The target was a bacterial SnoaL-like domain protein: MDKTDANKALVADFVRDVLRGENPDKLPEYIAGEDYIQHNVDIADGLTGLTTAFAAMAEQGVAMVYDKVFKVLGQGNFVLVLGDGEFGGKPVAFYDLFRVADGKIAEHWDIIEEIPAESEWANTNGKL

The starting binder was a nanobody (VHH): EVQLVESGGGLVQAGGSLRLSCVASGISLKYGWLAWYRQPPGNERDWVATINVSRTRYADSVKGRFTVSRDNAKNTLYLQMNSLEPEDTATYYCWDFRYLIWGQGTLVTVSS

Co-folded model of the target and the binder:
Amino acid sequence: MDKTDANKALVADFVRDVLRGENPDKLPEYIAGEDYIQHNVDIADGLTGLTTAFAAMAEQGVAMVYDKVFKVLGQGNFVLVLGDGEFGGKPVAFYDLFRVADGKIAEHWDIIEEIPAESEWANTNGKL
Amino acid sequence: EVQLVESGGGLVQAGGSLRLSCVASGISLKYGWLAWYRQPPGNERDWVATINVSRTRYADSVKGRFTVSRDNAKNTLYLQMNSLEPEDTATYYCWDFRYLIWGQGTLVTVSS
Repeated sequence: MDKTDANKALVADFVRDVLRGENPDKLPEYIAGEDYIQHNVDIADGLTGLTTAFAAMAEQGVAMVYDKVFKVLGQGNFVLVLGDGEFGGKPVAFYDLFRVADGKIAEHWDIIEEIPAESEWANTNGKL
Repeated sequence: EVQLVESGGGLVQAGGSLRLSCVASGISLKYGWLAWYRQPPGNERDWVATINVSRTRYADSVKGRFTVSRDNAKNTLYLQMNSLEPEDTATYYCWDFRYLIWGQGTLVTVSS
């Protein structure tokens, strides 16, 4: 059975509640606990890997801020979210790919790329 | 040991104001991802507000009345609550995303 719409909704709710901070204590309800597989090379697997990475970033004075969701795209068990925010004080685009299994977010990949000043853009559309 | 301790709760009349504090020990709140929650008597805990660096988010029920802020020198998170209503009666908790920890709570009672 194709669960694309349910998986997109789950991931969109995770982004709203956790990444954007509109109910972040729900984090353990969304992800596959310590079986969560992480592909960001700076973050270890599992819930513990994620919270350890955020604690380490804060100790180094580096913050990740998720501001706006621009697109949520899905096919089967995979959901791609395009958004913007800040990373280390710089505006960035977030491309986050998630795999959903058994109603949980089971796996995550990302690309984080700085958004240059608008005066440098060749167009008026930007990266998102 | 990381701890969060809330204070500043009490009895206040409707229309009044209170400022809640959450003092952290064993952890710096600078650059922290922090939230306020509240649990009304006999009900589930509800999200109130979040602060991440300079970004703030508020539940619809408190927008325009509550303000979250942080004083890094005192390692303290604040919740300024204005125009209080009886529906704001609850135990208020602070929470830290990095360590998934809660404070013990501080009771706010708003009388009519």

Residues are numbered sequentially along each chain, not by an antibody scheme. All structures and binding effects described here were computed, not measured.

The site combined a nonpolar patch, including the target's Val18, Leu19, Pro24, Leu27 and Phe54, with a loop running from Gly61 to Val65 and the acidic residues Glu22, Asp25, Asp67 and Glu86. The nanobody met it with all three CDR loops and with its framework residues Tyr37, Trp47 and Trp102. Each candidate was made from the best design so far, the working design, and compared with it.

## Candidate 1: F97L

Once F97L was made in CDR3, the binder was predicted to grip the target more tightly than the starting design did. Phe97 had rested against the target's Val18, Leu27 and Phe54, while leucine kept only Phe54. A smaller nonpolar side chain may have fitted more comfortably, though the contacts alone did not explain the gain. F97L was carried forward.

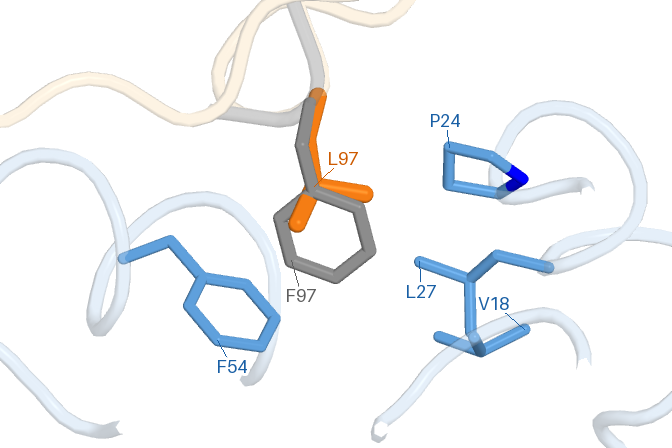
F97L, with the old side chain in gray, the new one in orange, and the target's Val18, Pro24, Leu27 and Phe54 in blue. Each close-up shows one of several predicted models, with close polar atoms joined by dashes; the description keeps to bonds found in a majority of the models.

## Candidate 2: W33R, N52I and R57K

With W33R in CDR1 and N52I and R57K in CDR2, this candidate was expected to bind more tightly than the working design. Trp33 had lain against the target's Val18 and Leu19, whereas Arg33 reached Phe54 and hydrogen-bonded to the backbone of Leu19 and Met64. Ile52 gave up asparagine's hydrogen bond to the Met64 backbone and only grazed the target.

Lys57 lost arginine's backbone hydrogen bonds and traded a salt bridge with the target's Asp67 for one with Glu22, staying near the like-charged Arg20. All three mutations were kept, but none could be credited alone.

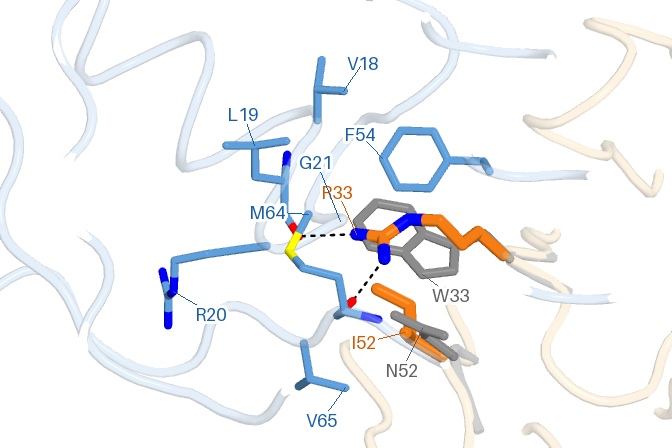
W33R and N52I among the target's Val18, Leu19, Arg20, Gly21, Phe54, Met64 and Val65.

## Candidate 3: R98L

Against the working design, R98L in CDR3 lost on predicted affinity. Arg98 had stretched along the target's Phe54, Ala55 and Ala58, and the shorter leucine no longer reached Ala58. Arginine's long stem can make nonpolar contacts, so reach may have mattered more here than hydrophobicity. Arg98 stayed.

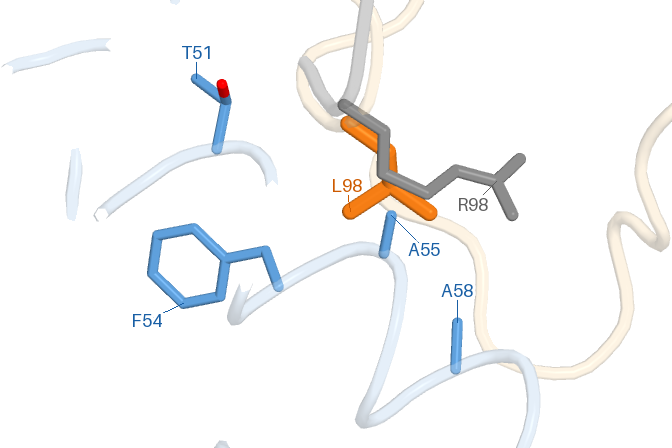
R98L beside the target's Thr51, Phe54, Ala55 and Ala58.

## Candidate 4: Y31W

The CDR1 mutation Y31W left the binder's modelled hold neither tighter nor looser. Tyr31 had covered the target's Ala58 and Gly61, and tryptophan added Ala63. The larger ring brought no evident benefit against these small residues and was not adopted.

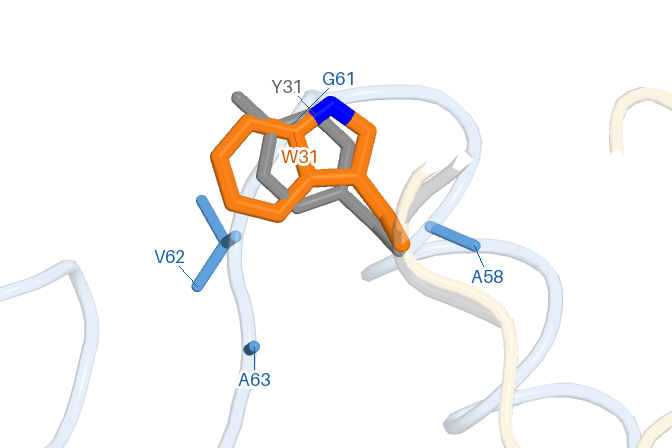
Y31W with the target's Ala58, Gly61, Val62 and Ala63.

## Candidate 5: Y31M

In the Y31M mutant, predicted binding was preserved. Methionine kept tyrosine's contacts with the target's Ala58 and Gly61 and extended to Val62 and Ala63. Apparently neither an aromatic ring nor a hydroxyl was required. With nothing gained, the working design retained Tyr31.

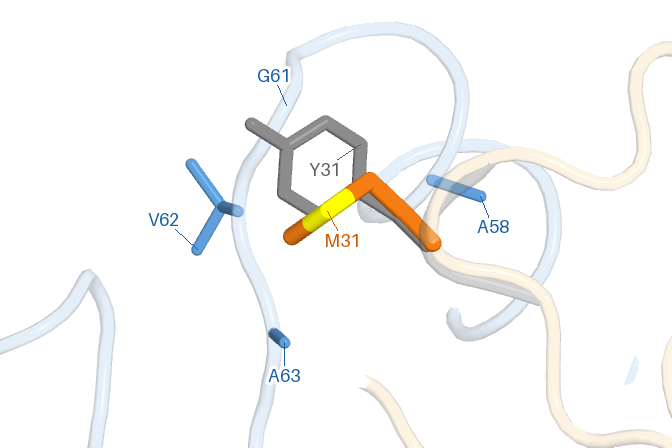
Y31M next to the target's Ala58, Gly61, Val62 and Ala63.

## Candidate 6: R55G

Owing to R55G in CDR2, the modelled complex weakened greatly. Arg55 had leaned on the target's Val65 and formed salt bridges with Asp67 and Glu86. Glycine made no lasting contact, and the binder's Lys57 also stopped packing against Glu22. Either the missing side chain or a more flexible loop could have been responsible, and the mutation was dropped.

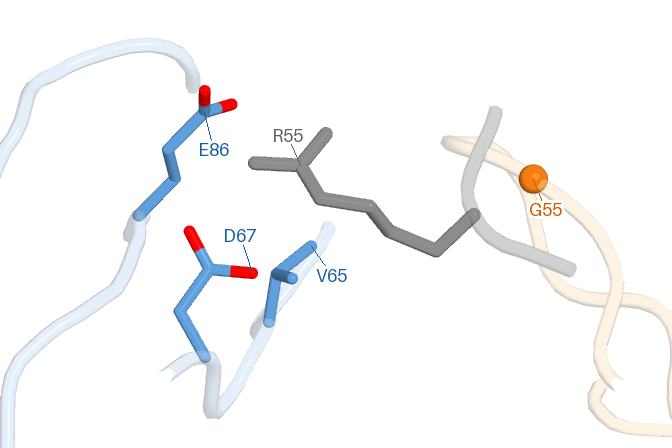
R55G near the target's Val65, Asp67 and Glu86.

## Candidate 7: Y31K, L97F and R98L

Once Y31K, L97F and R98L were made together, the predicted grip became far looser. The candidate could not be placed reliably on the target, so its contacts were unknown. Both CDR3 residues, Phe97 and Leu98, had been disfavored in single comparisons, which left the part played by Lys31 unclear. None was kept.

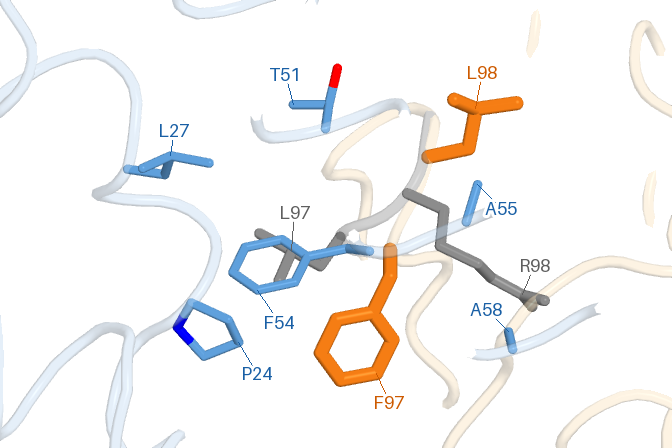
R98L and L97F with the target's Pro24, Leu27, Thr51, Phe54, Ala55 and Ala58.

## Candidate 8: R55I

The R55I candidate was expected to bind about as tightly as the working design. Isoleucine lost the salt bridges to the target's Asp67 and Glu86 and merely brushed Val65.

This changed the reading of R55G, since the bridges now looked dispensable. Exposed salt bridges often contribute little, because water already solvates the charges well. Glycine more plausibly suffered from its flexibility or lack of bulk. Arg55 remained in place.

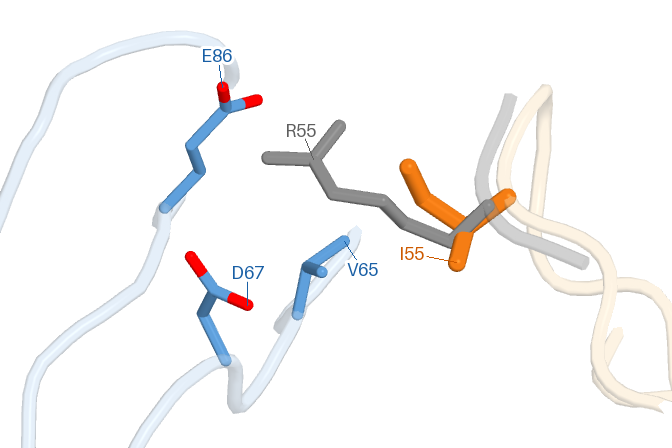
R55I facing the target's Val65, Asp67 and Glu86.

## Candidate 9: Y31S

Against the working design, Y31S lost heavily on computed affinity. Serine still touched the target's Ala58 but not Gly61. New contacts from the binder's Arg33 to the Val18 backbone and from its Val53 to Ala63 did not compensate. Given that tryptophan and methionine had been tolerated, serine was probably too small or too polar, and it was discarded.

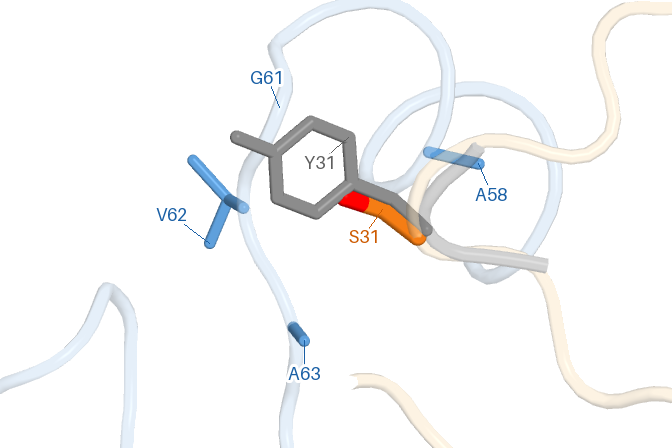
Y31S alongside the target's Ala58, Gly61, Val62 and Ala63.

## Candidate 10: Y31T, I52V and Y99V

The combination of Y31T, I52V and Y99V, one in each CDR, made the predicted hold much looser. Tyr31 had sat on the target's Ala58 and Gly61, while the binder's Ile52 and Tyr99 had made only glancing contacts. No dependable arrangement emerged for the new complex. A small polar residue at position 31 echoed Y31S, but the loss could not be pinned on it, and all three mutations were set aside.

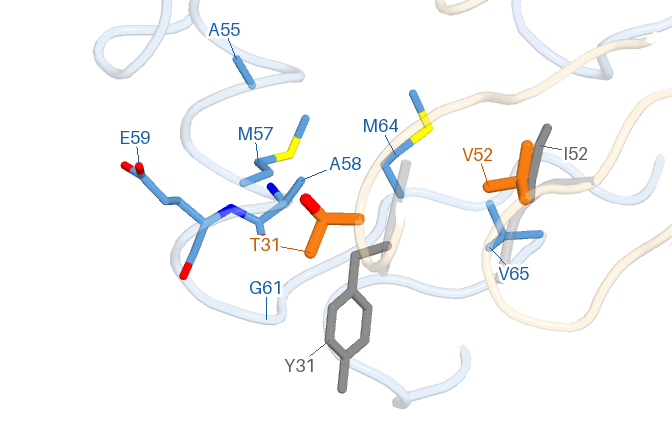
Y31T and I52V laid onto the earlier design's pose, near the target's Ala55, Ala58, Gly61, Met64 and Val65.

## Candidate 11: I52D

In the I52D mutant, computed binding was sharply diminished. Ile52 had skimmed the target's Leu19, Arg20, Gly21, Met64 and Val65, and aspartate found no stable partner. The binder's Arg33 also lost its packing with Phe54, and its Leu97 with Leu27, although other contacts appeared. An unpaired charge beside a partly nonpolar surface may have unsettled the interface. Ile52 was retained.

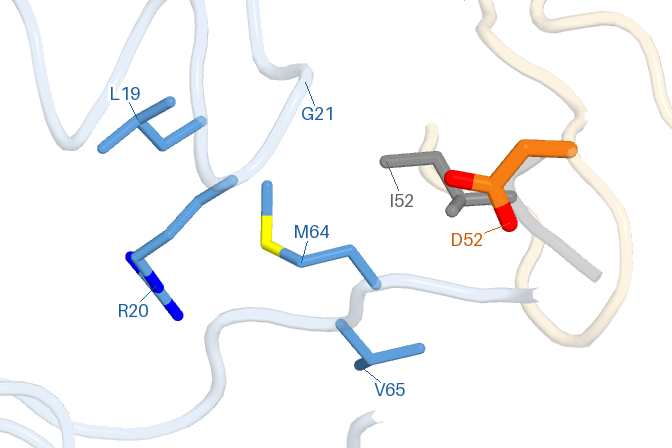
I52D amid the target's Leu19, Arg20, Gly21, Met64 and Val65.

## Candidate 12: R33S, I52L and L97F

With R33S, I52L and L97F, the complex was predicted to weaken greatly. Ser33 lost arginine's hold on the target's Leu19, Met64 and Phe54. Leu52 settled against Arg20, and Phe97 added Val18 and Pro24 to the target residues that leucine had touched. Shortening residue 33 and undoing F97L were both plausible causes, but their effects could not be separated. The working design stood.

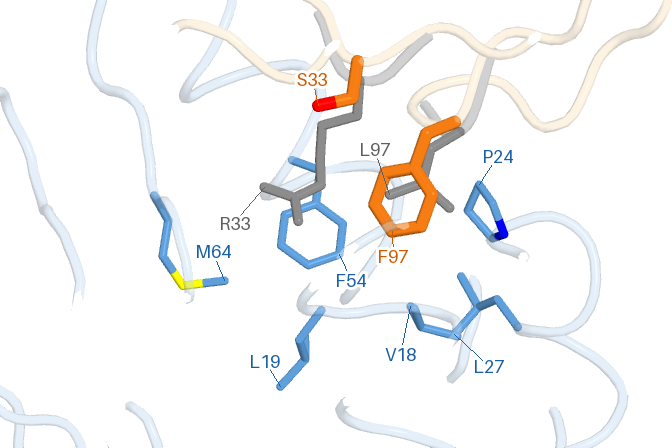
L97F and R33S with the target's Val18, Leu19, Pro24, Leu27, Phe54 and Met64.

## Candidate 13: R33K

Once R33K was made, the binder was predicted to grip far more loosely. Lysine kept the charge but lost the hydrogen bonds to the target's Leu19 and Met64 backbone and the contact with Phe54, only lightly touching Val18 and Leu19. A charge in these nonpolar surroundings was probably costly without hydrogen bonds to repay the loss of water. Lysine was not adopted.

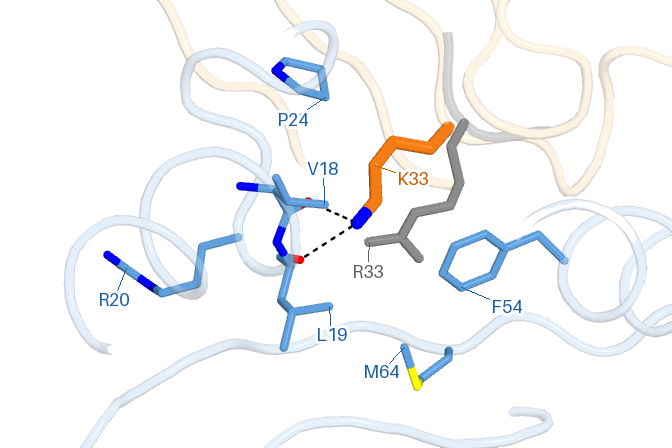
R33K among the target's Val18, Leu19, Arg20, Pro24, Phe54 and Met64.

## Candidate 14: Y31L

The Y31L candidate was expected to bind about as tightly as the working design. Leucine preserved the contacts with the target's Ala58 and Gly61 and added Val62, supporting the idea that various sizeable hydrophobic side chains could serve here. Tyr31 again stayed.

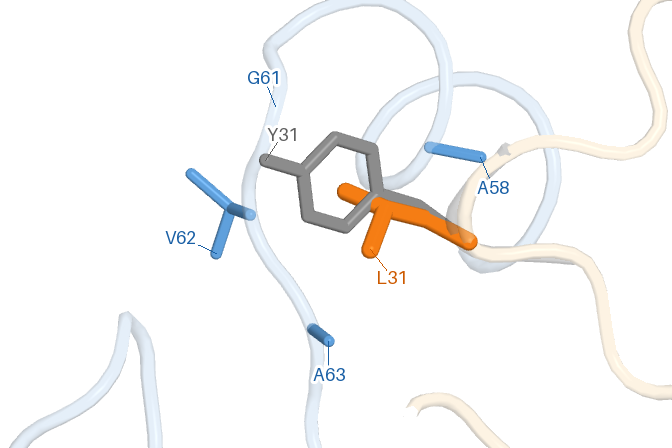
Y31L beside the target's Ala58, Gly61, Val62 and Ala63.

## Candidate 15: R33M

Against the working design, R33M won on predicted affinity. Methionine gave up arginine's backbone hydrogen bonds and Phe54 contact and nestled against the target's Gly21 and Pro24. The binder's Tyr31 and Tyr99 gained packing with Ala63 and Ala55, respectively, while its Leu97 lost Leu27.

Methionine resembles lysine in length and flexibility but is neutral, so it plausibly filled the space without the cost of burying a charge. R33M was carried forward.

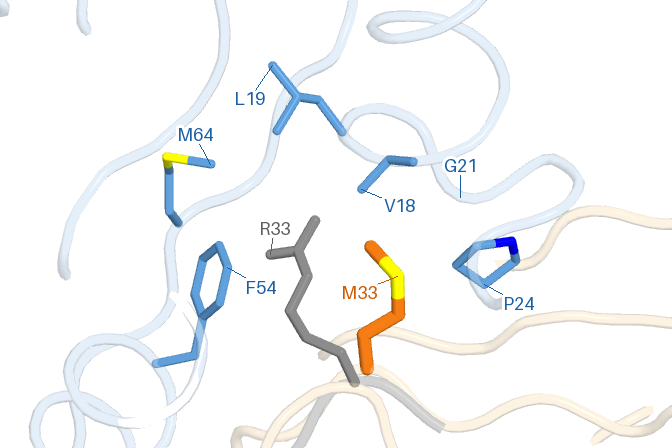
R33M with the target's Val18, Leu19, Gly21, Pro24, Phe54 and Met64.

## Candidate 16: W95M

The effect of W95M in CDR3 was a much looser modelled hold. Trp95 had pressed against the target's Pro24 and Asp25, whereas methionine scarcely reached Asp25. The binder's Tyr37 lost a hydrogen bond to Asp25 and its Leu100 lost Leu47, even as Leu97 picked up Pro24 and Leu27. The broad, rigid ring may have braced its neighbors as well as covering the target. Trp95 was kept.

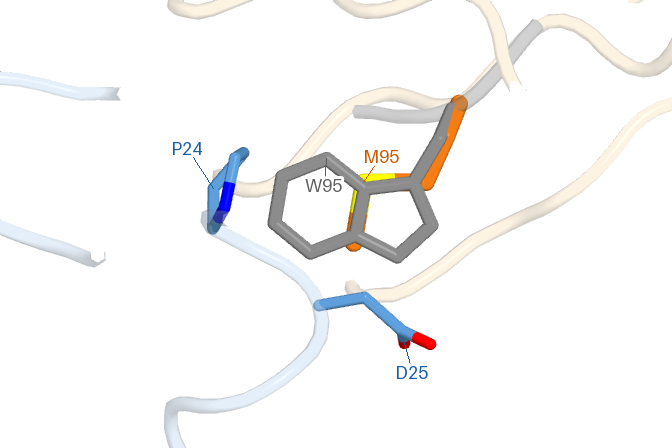
W95M next to the target's Pro24 and Asp25.

## What this target wants

The best design was candidate 15, carrying W33M, N52I, R57K and F97L relative to the start: EVQLVESGGGLVQAGGSLRLSCVASGISLKYGMLAWYRQPPGNERDWVATIIVSRTKYADSVKGRFTVSRDNAKNTLYLQMNSLEPEDTATYYCWDLRYLIWGQGTLVTVSS

It was predicted to bind far better than the starting nanobody, and its interface was modelled with confidence.

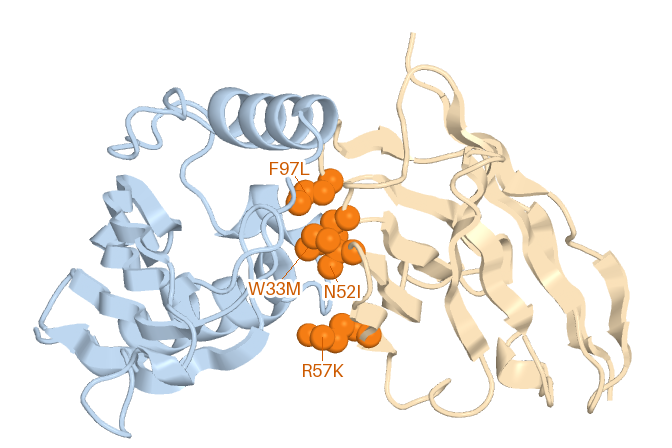
The whole final complex, with the target in pale blue, the binder in pale orange, and side chains that differ from the start as orange spheres.

At the target's nonpolar patch, the predictions favored a binder with methionine at 33, tryptophan at 95, leucine over phenylalanine at 97, and the longer arginine over leucine at 98. Position 31 did best with a sizeable hydrophobic side chain across the target's Ala58 and Gly61, with tyrosine, tryptophan, methionine and leucine about equal.

In CDR2, arginine and isoleucine served similarly at 55, while Ile52 and Lys57 arrived as part of a favorable group. The binder's Tyr37 and Thr50 supplied hydrogen bonds, and its Trp47, Leu100 and Trp102 added packing, but these were never varied.

The predictions argued against serine at 31, glycine at 55, methionine at 95, and charges left without partners, such as lysine at 33 or aspartate at 52. Overall, they favored well-fitted nonpolar side chains, and extra contacts alone did not reliably help.